# Shaping a minibinder against a Rieske domain

The target is a Rieske 2Fe-2S domain-containing protein from Candidatus Uhrbacteria bacterium, or possibly one domain of it: MEERKVFVGKTTEIPAGGMKKFKLGFRSALVVAVGTRFKAYYDFCTHQGGALKIKDGQFECLRHFSTFDLETGARRAGQAPEGSSLTEIPLVCEGEDIFVMWTPPE

The starting design is a helical minibinder of 84 residues: NDYETRSMFSPESMDAIIDAMDRALFRNGGVITDGNFEGMVDDAVAAHRALLRRNPELAKNPQSRAQVRALVAIIVRDWRESQQ

This is the structural model for those sequences.
């Protein structure tokens, strides 16, 4: 399957330090505002796949409260494996439009 | 409840089931009808069972079609709500 550009939303919808959740097929994903830039990740904690919220400027898993860096996705604390990172989704902005690059399953 | 249904499935089974659902969704042009929903459940059951045959350490027995259907229904409902 060819990689597709999938519209996620407008840059104006996401305040700095905030996020927007969306779906790629049936998988959960999110886009986060880090300073003036945006990053996208699958909404899937590296411990046991829990969903994420933002707390005190970091991602925090809702299940066992592992924390991850917003800019890098890197595990910071908790039961998620040391050295693990959230899976990043390639993102491109065109003006105020936010897209992710996604390859649908075969 | 949704948490209880999801917890019946290992992360590996969740992954296999969601892959099967995504394949079915894209094969059906992104549309879910009552007719193709049951086909999606069948594909999810097949993927779940195939995973456990390849990885018997993950579970002694697969979940029933009814339990897989309950999970698929939750995932489809969440997906539909996200489209609004």
């Amino acid at each position: 399957m060819e990689e597709r550009k999938v519209f996620v939303g407008k840059t104006t919808e996401i305040p700095a330090g905030g996020m927007k959740k969306f779906k790629l097929g049936f998988r959960s994903a999110l886009v986060v505002a880090v300073g003036t830039r945006f990053k996208a990740y699958y909404d899937f904690c590296t411990h046991q796949g829990g969903a994420l919220k933002i707390k005190d400027g970091q991602f925090e898993c809702l299940r066992h409260f592992s924390t991850f860096d917003l800019e890098t996705g890197a595990r910071r604390a908790g039961q998620a494996p040391e050295g693990s990172s959230l899976t990043e989704i390639p993102l491109v902005c065109e003006g105020e439009d936010i897209f992710v690059m996604w390859t649908p399953p075969e | 409840n949704d948490y209880e249904t999801r917890s019946m499935f290992s992360p590996e089974s969740m992954d296999a089931i969601i892959d099967a659902m995504d394949r079915a969704l894209f094969r059906n042009g992104g549309v879910i009808t009552d007719g193709n929903f049951e086909g999606m459940v069948d594909d999810a059951v097949a993927a779940h069972r195939a995973l456990l045959r390849r990885n018997p350490e993950l579970a002694k027995n697969p979940q029933s079609r009814a339990q897989v259907r309950a999970l698929v229904a939750i995932i489809v409902r969440d997906w539909r709500e996200s489209q609004q």

The site on the target includes a stretch of strand and loop from Lys23 to Arg27, and the C-terminal residues from Trp102 onward. The binder meets it mainly with helices 2 and 4. Both chains have a Phe26, so keep the two apart.

All structures here are computed, and every effect on binding is inferred from those models rather than measured. Each mutant is made from the best design so far, the baseline, and compared with it. Mutations always refer to the binder.

## Helix 2 and its neighbours

Problem: What happens when D22A in helix 2 is combined with S82L in helix 4?

Solution: The mutant is predicted to bind far more weakly. In the baseline, Asp22 lies against the target's Gly25, Phe26 and Pro105 and hydrogen-bonds to the Phe26 backbone, while Ser82 touches the target's Lys23. An alanine side chain cannot form that bond, and leucine needs more room than serine. The mutant has no reliable docked position, and either mutation could be responsible.

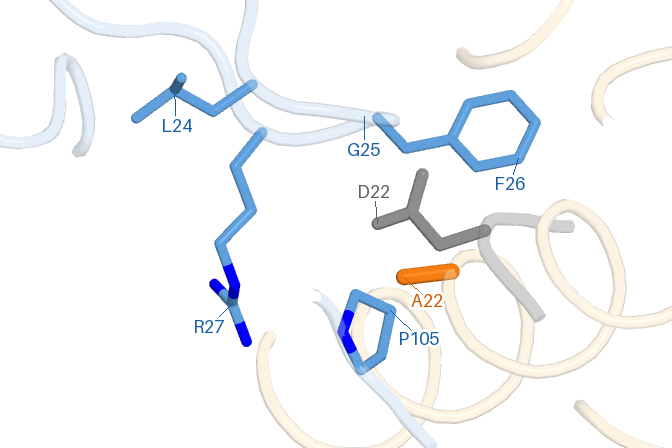
D22A near the target's Leu24 to Arg27 and Pro105, with the old side chain gray, the new one orange and target residues blue. Only one of the repeated predictions is pictured each time, with dashes for its possible hydrogen bonds; some don't hold up in repeat predictions, and the text doesn't count them.

Problem: Does shortening an acidic side chain in helix 3, with E38D, make a difference?

Solution: Predicted binding is about the same, so the baseline stays. Neither glutamate nor aspartate keeps in contact with the target. The binder's Pro11 now reaches the target's Phe44, without evident benefit.

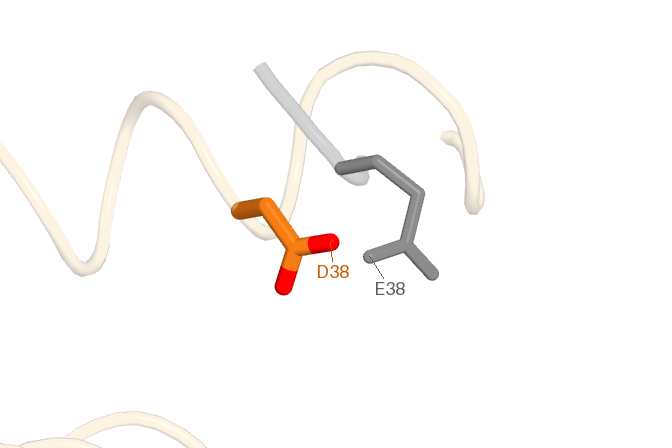
E38D, with no target residue near enough to draw.

Problem: Can leucine stand in for methionine in helix 2, as M21L?

Solution: This mutation is predicted to diminish binding. Both side chains rest against the target's Phe26, so the contacts alone do not explain it. Flexible, unbranched methionine may simply fit the ring better.

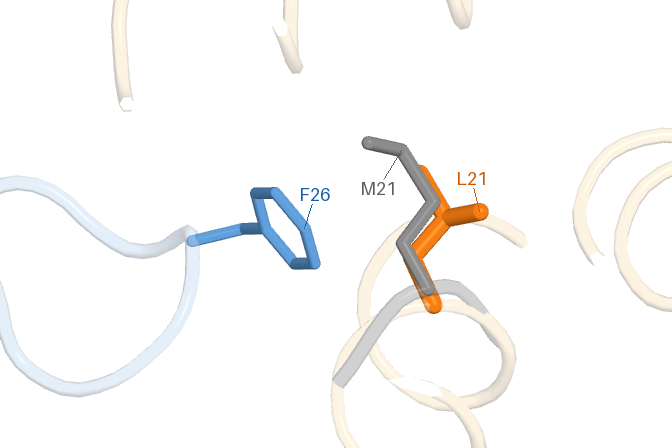
M21L beside the target's Phe26.

Problem: What does R23M, which removes a positive charge from helix 2, do?

Solution: The mutant is predicted to bind more weakly. Arg23 leans on the target's Pro105, and methionine keeps that contact while also reaching Glu106. A nonpolar side chain may be a poor partner for this acidic end of the target.

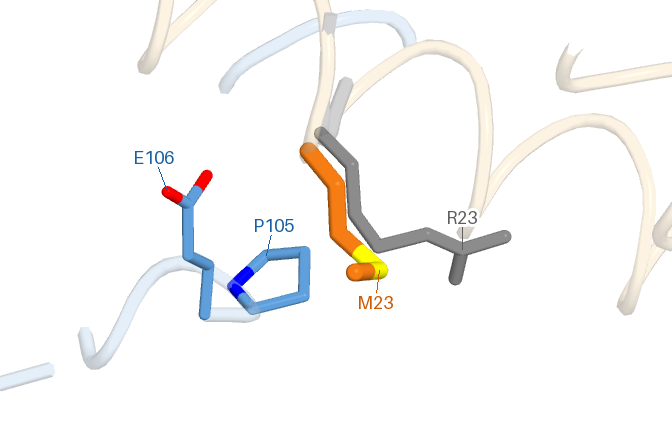
R23M beside the target's Pro105 and Glu106.

Problem: How does threonine fare at position 22 of helix 2, in D22T?

Solution: It is predicted to boost binding, and this mutant becomes the baseline. Thr22 keeps the hydrogen bond to the target's Phe26 backbone and the contacts with Gly25 and Pro105, but now packs against Trp102 instead of Phe26. The binder's own Phe26 also reaches the target's Arg4, and its Trp79 gains a hydrogen bond to the target's Gly25 backbone. Threonine probably suits this rather nonpolar spot because it offers a hydroxyl and a methyl group without a charge.

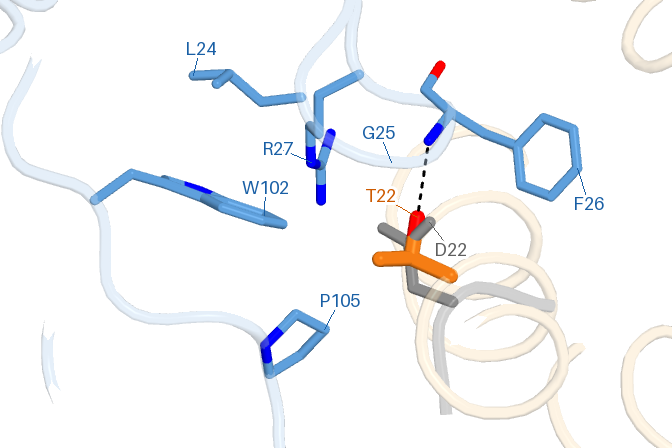
D22T among the target's Leu24 to Arg27, Trp102 and Pro105.

## Helix 3 and the N-terminal part of the binder

Problem: What follows from two mutations in helix 3, G39A and D43E?

Solution: Binding is predicted to be essentially unchanged, and neither is kept. These positions make no lasting contact with the target before or after. Elsewhere, the binder's Asp19 meets the target's Pro105, while Trp79 loses its hydrogen bond to Gly25. These shifts may cancel, or both may be minor.

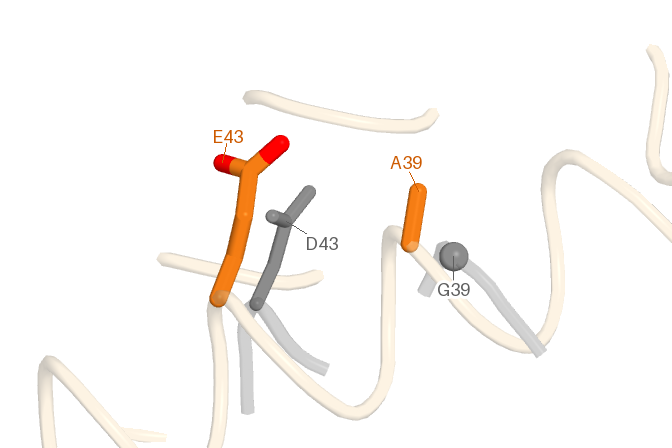
G39A and D43E, with no target residue near enough to draw.

Problem: What if M14R in helix 2 is paired with M40F in helix 3?

Solution: The pair is predicted to bind more tightly, and both mutations join the baseline. Met14 has no stable partner on the target, whereas Arg14 hydrogen-bonds to the backbone of Gln48, though it also approaches the like charge of Arg63. Phe40 presses on the target's Phe26 as methionine does, now ring against ring. The binder's Asp19 also gains a contact with the target's Pro105. The new bond and the aromatic packing are both plausible causes, but this mutant cannot separate them.

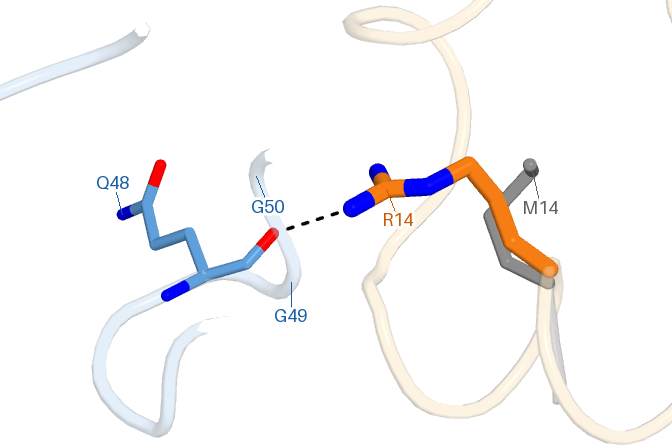
M14R near the target's Gln48, Gly49 and Gly50.

Problem: Does Y3D, which puts an acid in helix 1, change anything?

Solution: Predicted binding holds level, and Tyr3 stays. The tyrosine only grazes the target's Arg63. Aspartate might in principle attract that arginine, but it makes no persistent contact, perhaps because it is too short.

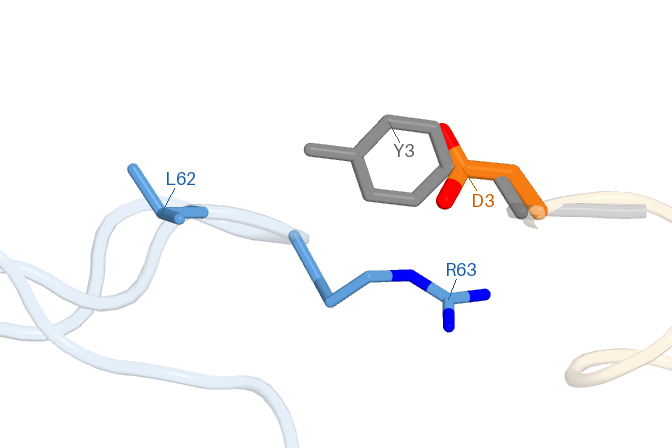
Y3D near the target's Leu62 and Arg63.

## Helix 4 and the far end of helix 2

Problem: What comes of adding a ring to helix 2 and removing one from helix 4, with R23F and W79M?

Solution: Together they are predicted to diminish binding sharply. In the current baseline, Arg23 touches the target's Pro105 and Glu106. Trp79 spans the target's Lys23 and Phe26 and hydrogen-bonds to the Gly25 backbone. Phenylalanine is nonpolar, and methionine has neither tryptophan's flat face nor its hydrogen-bond donor. No dependable complex emerges, and the loss cannot be assigned to one mutation.

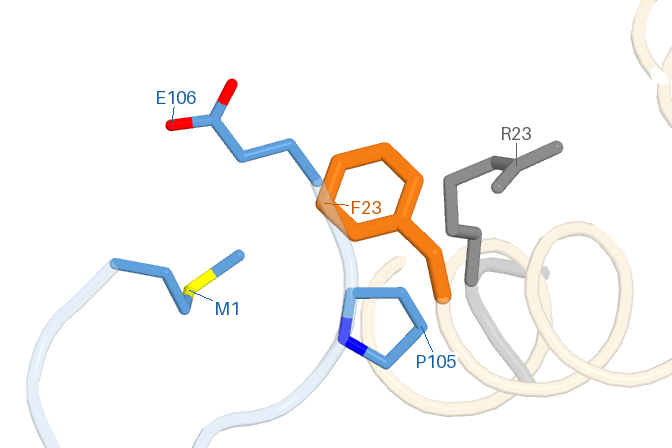
R23F near the target's Met1, Pro105 and Glu106.

Problem: What is the effect of D78P in helix 4?

Solution: The mutant is predicted to bind much more weakly. Asp78 merely brushes the target's Lys23, and proline loses that contact. Its neighbours suffer too: Trp79 and Ser82 both let go of Lys23, and Trp79 loses its bond to Gly25. Proline lacks the backbone NH that a helix relies on, so it probably distorts the segment that presents them.

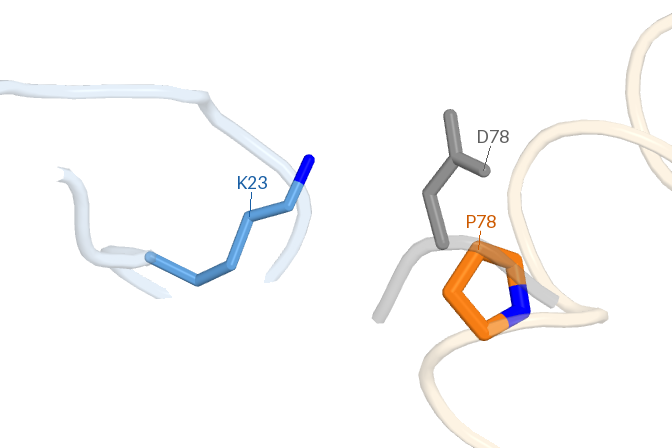
D78P near the target's Lys23.

Problem: What does reversing the charge at position 23, with R23E, do?

Solution: Weaker binding is predicted. Glutamate gives up arginine's contact with the target's Pro105 and touches only Glu106. Lost packing and repulsion between the two acids could both contribute.

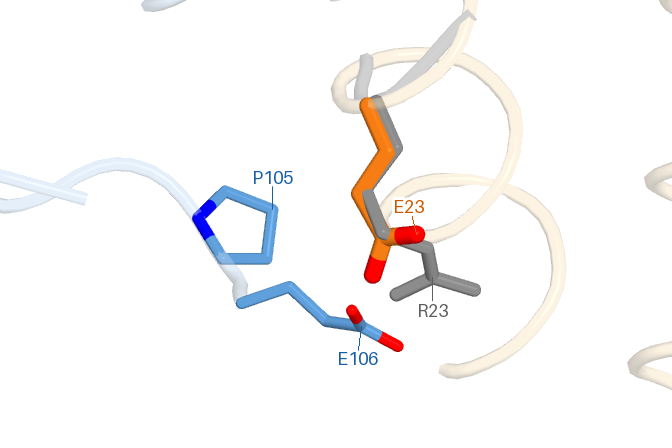
R23E beside the target's Pro105 and Glu106.

Problem: How does the end of helix 2 respond to L25Y together with F26N?

Solution: This mutant is predicted to bind far more weakly. Leu25 covers the target's Gly25 and Phe26, while tyrosine keeps only Phe26. The binder's Phe26 nestles among the target's Met1, Arg4, Trp102 and Pro104, and asparagine trades all of this for hydrogen bonding to the backbone of Pro105 and Glu106.

Further along the helix, Asp15 loses its backbone hydrogen bond to the target's Arg27, Ile18 leaves Phe26 and Asp19 leaves Pro105, although Pro11 gains Phe44. The whole helix seems to shift. Losing the aromatic anchor is a plausible cause, but the tyrosine may share the blame.

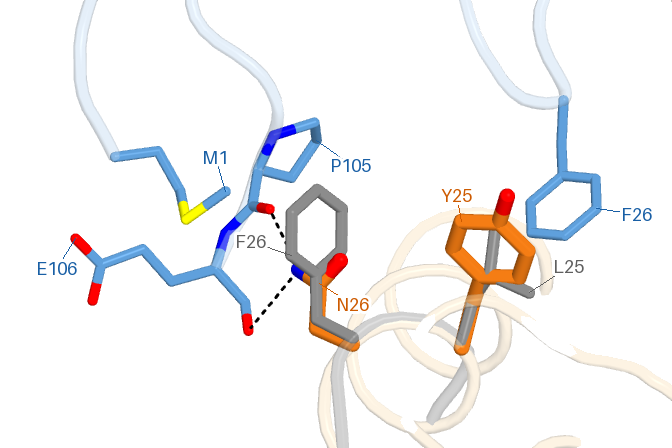
F26N and L25Y near the target's Met1, Phe26, Pro105 and Glu106, with the old binder laid onto the new pose.

Problem: Can glutamine do tryptophan's job in helix 4, as W79Q?

Solution: The mutation is predicted to diminish binding. Gln79 still touches the target's Lys23 and Phe26, but the hydrogen bond to Gly25 disappears, and the binder's Thr22 slips off Gly25 too. Since that bond also vanishes in the G39A and D43E mutant at no net cost, tryptophan's broad ring may matter at least as much.

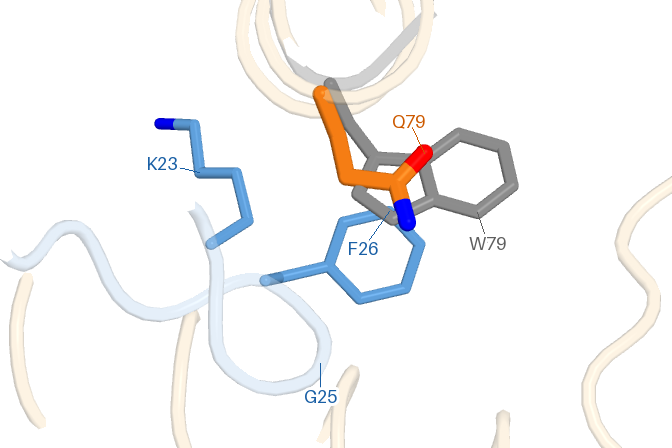
W79Q beside the target's Lys23, Gly25 and Phe26.

## Helix 2 between Arg27 and the target's tail

Problem: What does a larger hydrophobic side chain do in helix 2, with I18F?

Solution: The mutant is predicted to bind more weakly. Like isoleucine, phenylalanine lies against the target's Phe26 and Arg27, and the binder's Pro11 picks up Phe44. However, Asp15 loses its backbone hydrogen bond to Arg27, Leu25 parts from Gly25, and Val76 parts from Phe26. The extra bulk appears to push the surrounding residues out of place.

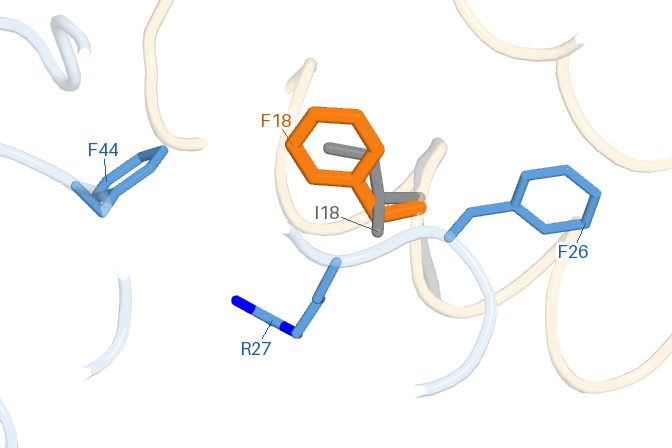
I18F near the target's Phe26, Arg27 and Phe44.

Problem: What happens when D15S replaces an acid in helix 2 with a small hydroxyl?

Solution: The mutant is predicted to bind more tightly and becomes the baseline. Asp15 forms a salt bridge and a backbone hydrogen bond with the target's Arg27. Serine keeps the backbone bond and replaces the salt bridge with an ordinary hydrogen bond. The contacts do not make the gain obvious. Perhaps the binder's Asp19, which also pairs with Arg27, supplies enough charge, and serine is less costly to strip of water.

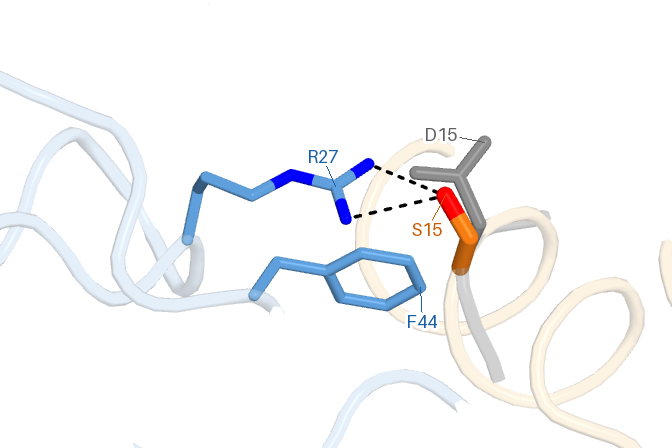
D15S near the target's Arg27 and Phe44.

Problem: How does threonine compare with arginine at position 23, in R23T?

Solution: Predicted binding is about equal, so Arg23 stays. Threonine keeps the contact with the target's Glu106 and replaces packing against Pro105 with a hydrogen bond to its backbone. A positive charge thus seems dispensable. Arginine and threonine both have side chains that can donate hydrogen bonds, unlike methionine and charged glutamate, which may be what this position prefers.

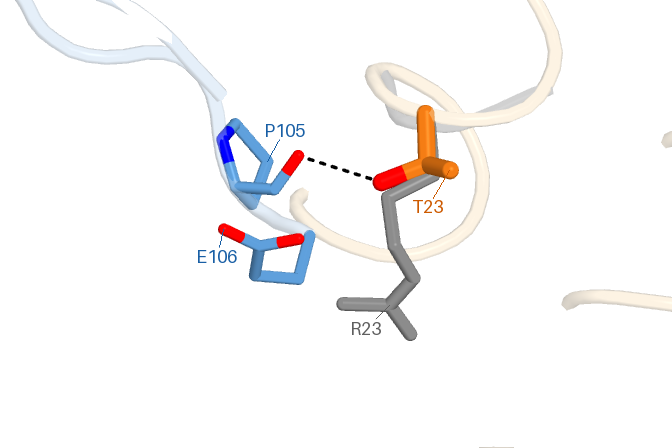
R23T beside the target's Pro105 and Glu106.

## The interface as a whole

The best design carries M14R, D15S, D22T and M40F. Its interface is modelled with confidence, and it is predicted to bind far more tightly than the starting design.

Its sequence is: NDYETRSMFSPESRSAIIDAMTRALFRNGGVITDGNFEGFVDDAVAAHRALLRRNPELAKNPQSRAQVRALVAIIVRDWRESQQ

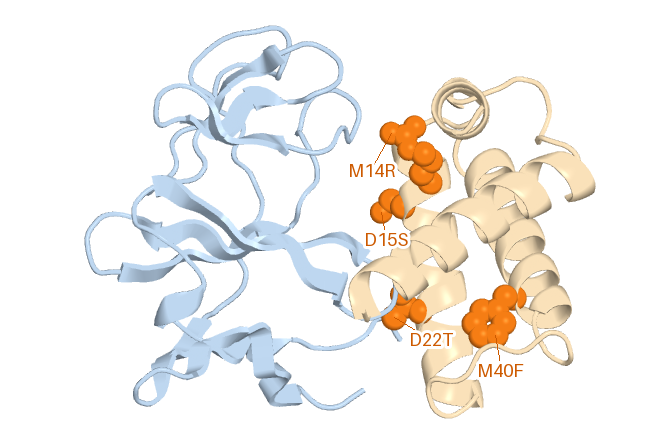
The final complex, with the target pale blue, the binder pale orange and the side chains that differ from the start as orange spheres.

The predictions favor a close hydrophobic fit around the target's Phe26, supplied by the binder's Ile18, Met21, Leu25, Phe40, Ile75, Val76 and Trp79. Shape counts here: isoleucine is preferred to phenylalanine at 18, methionine to leucine at 21, and tryptophan to glutamine at 79. The binder's own Phe26 provides an aromatic contact by the target's Trp102 and Pro104, though its contribution is not isolated.

Around this core, the predictions favor small, neutral hydrogen-bonding residues: threonine at 22 for the target's Phe26 backbone, and serine at 15 for Arg27, with Asp19 keeping its salt bridge. Arg14 reaches the target's Gln48 backbone, but its benefit is seen only together with Phe40. Position 23 accepts arginine or threonine, while the mutations tried at 3, 38, 39 and 43 matter little.

They argue against methionine or glutamate at 23, extra bulk at 18, proline at 78 in helix 4, and giving up the aromatic side chains that face the target.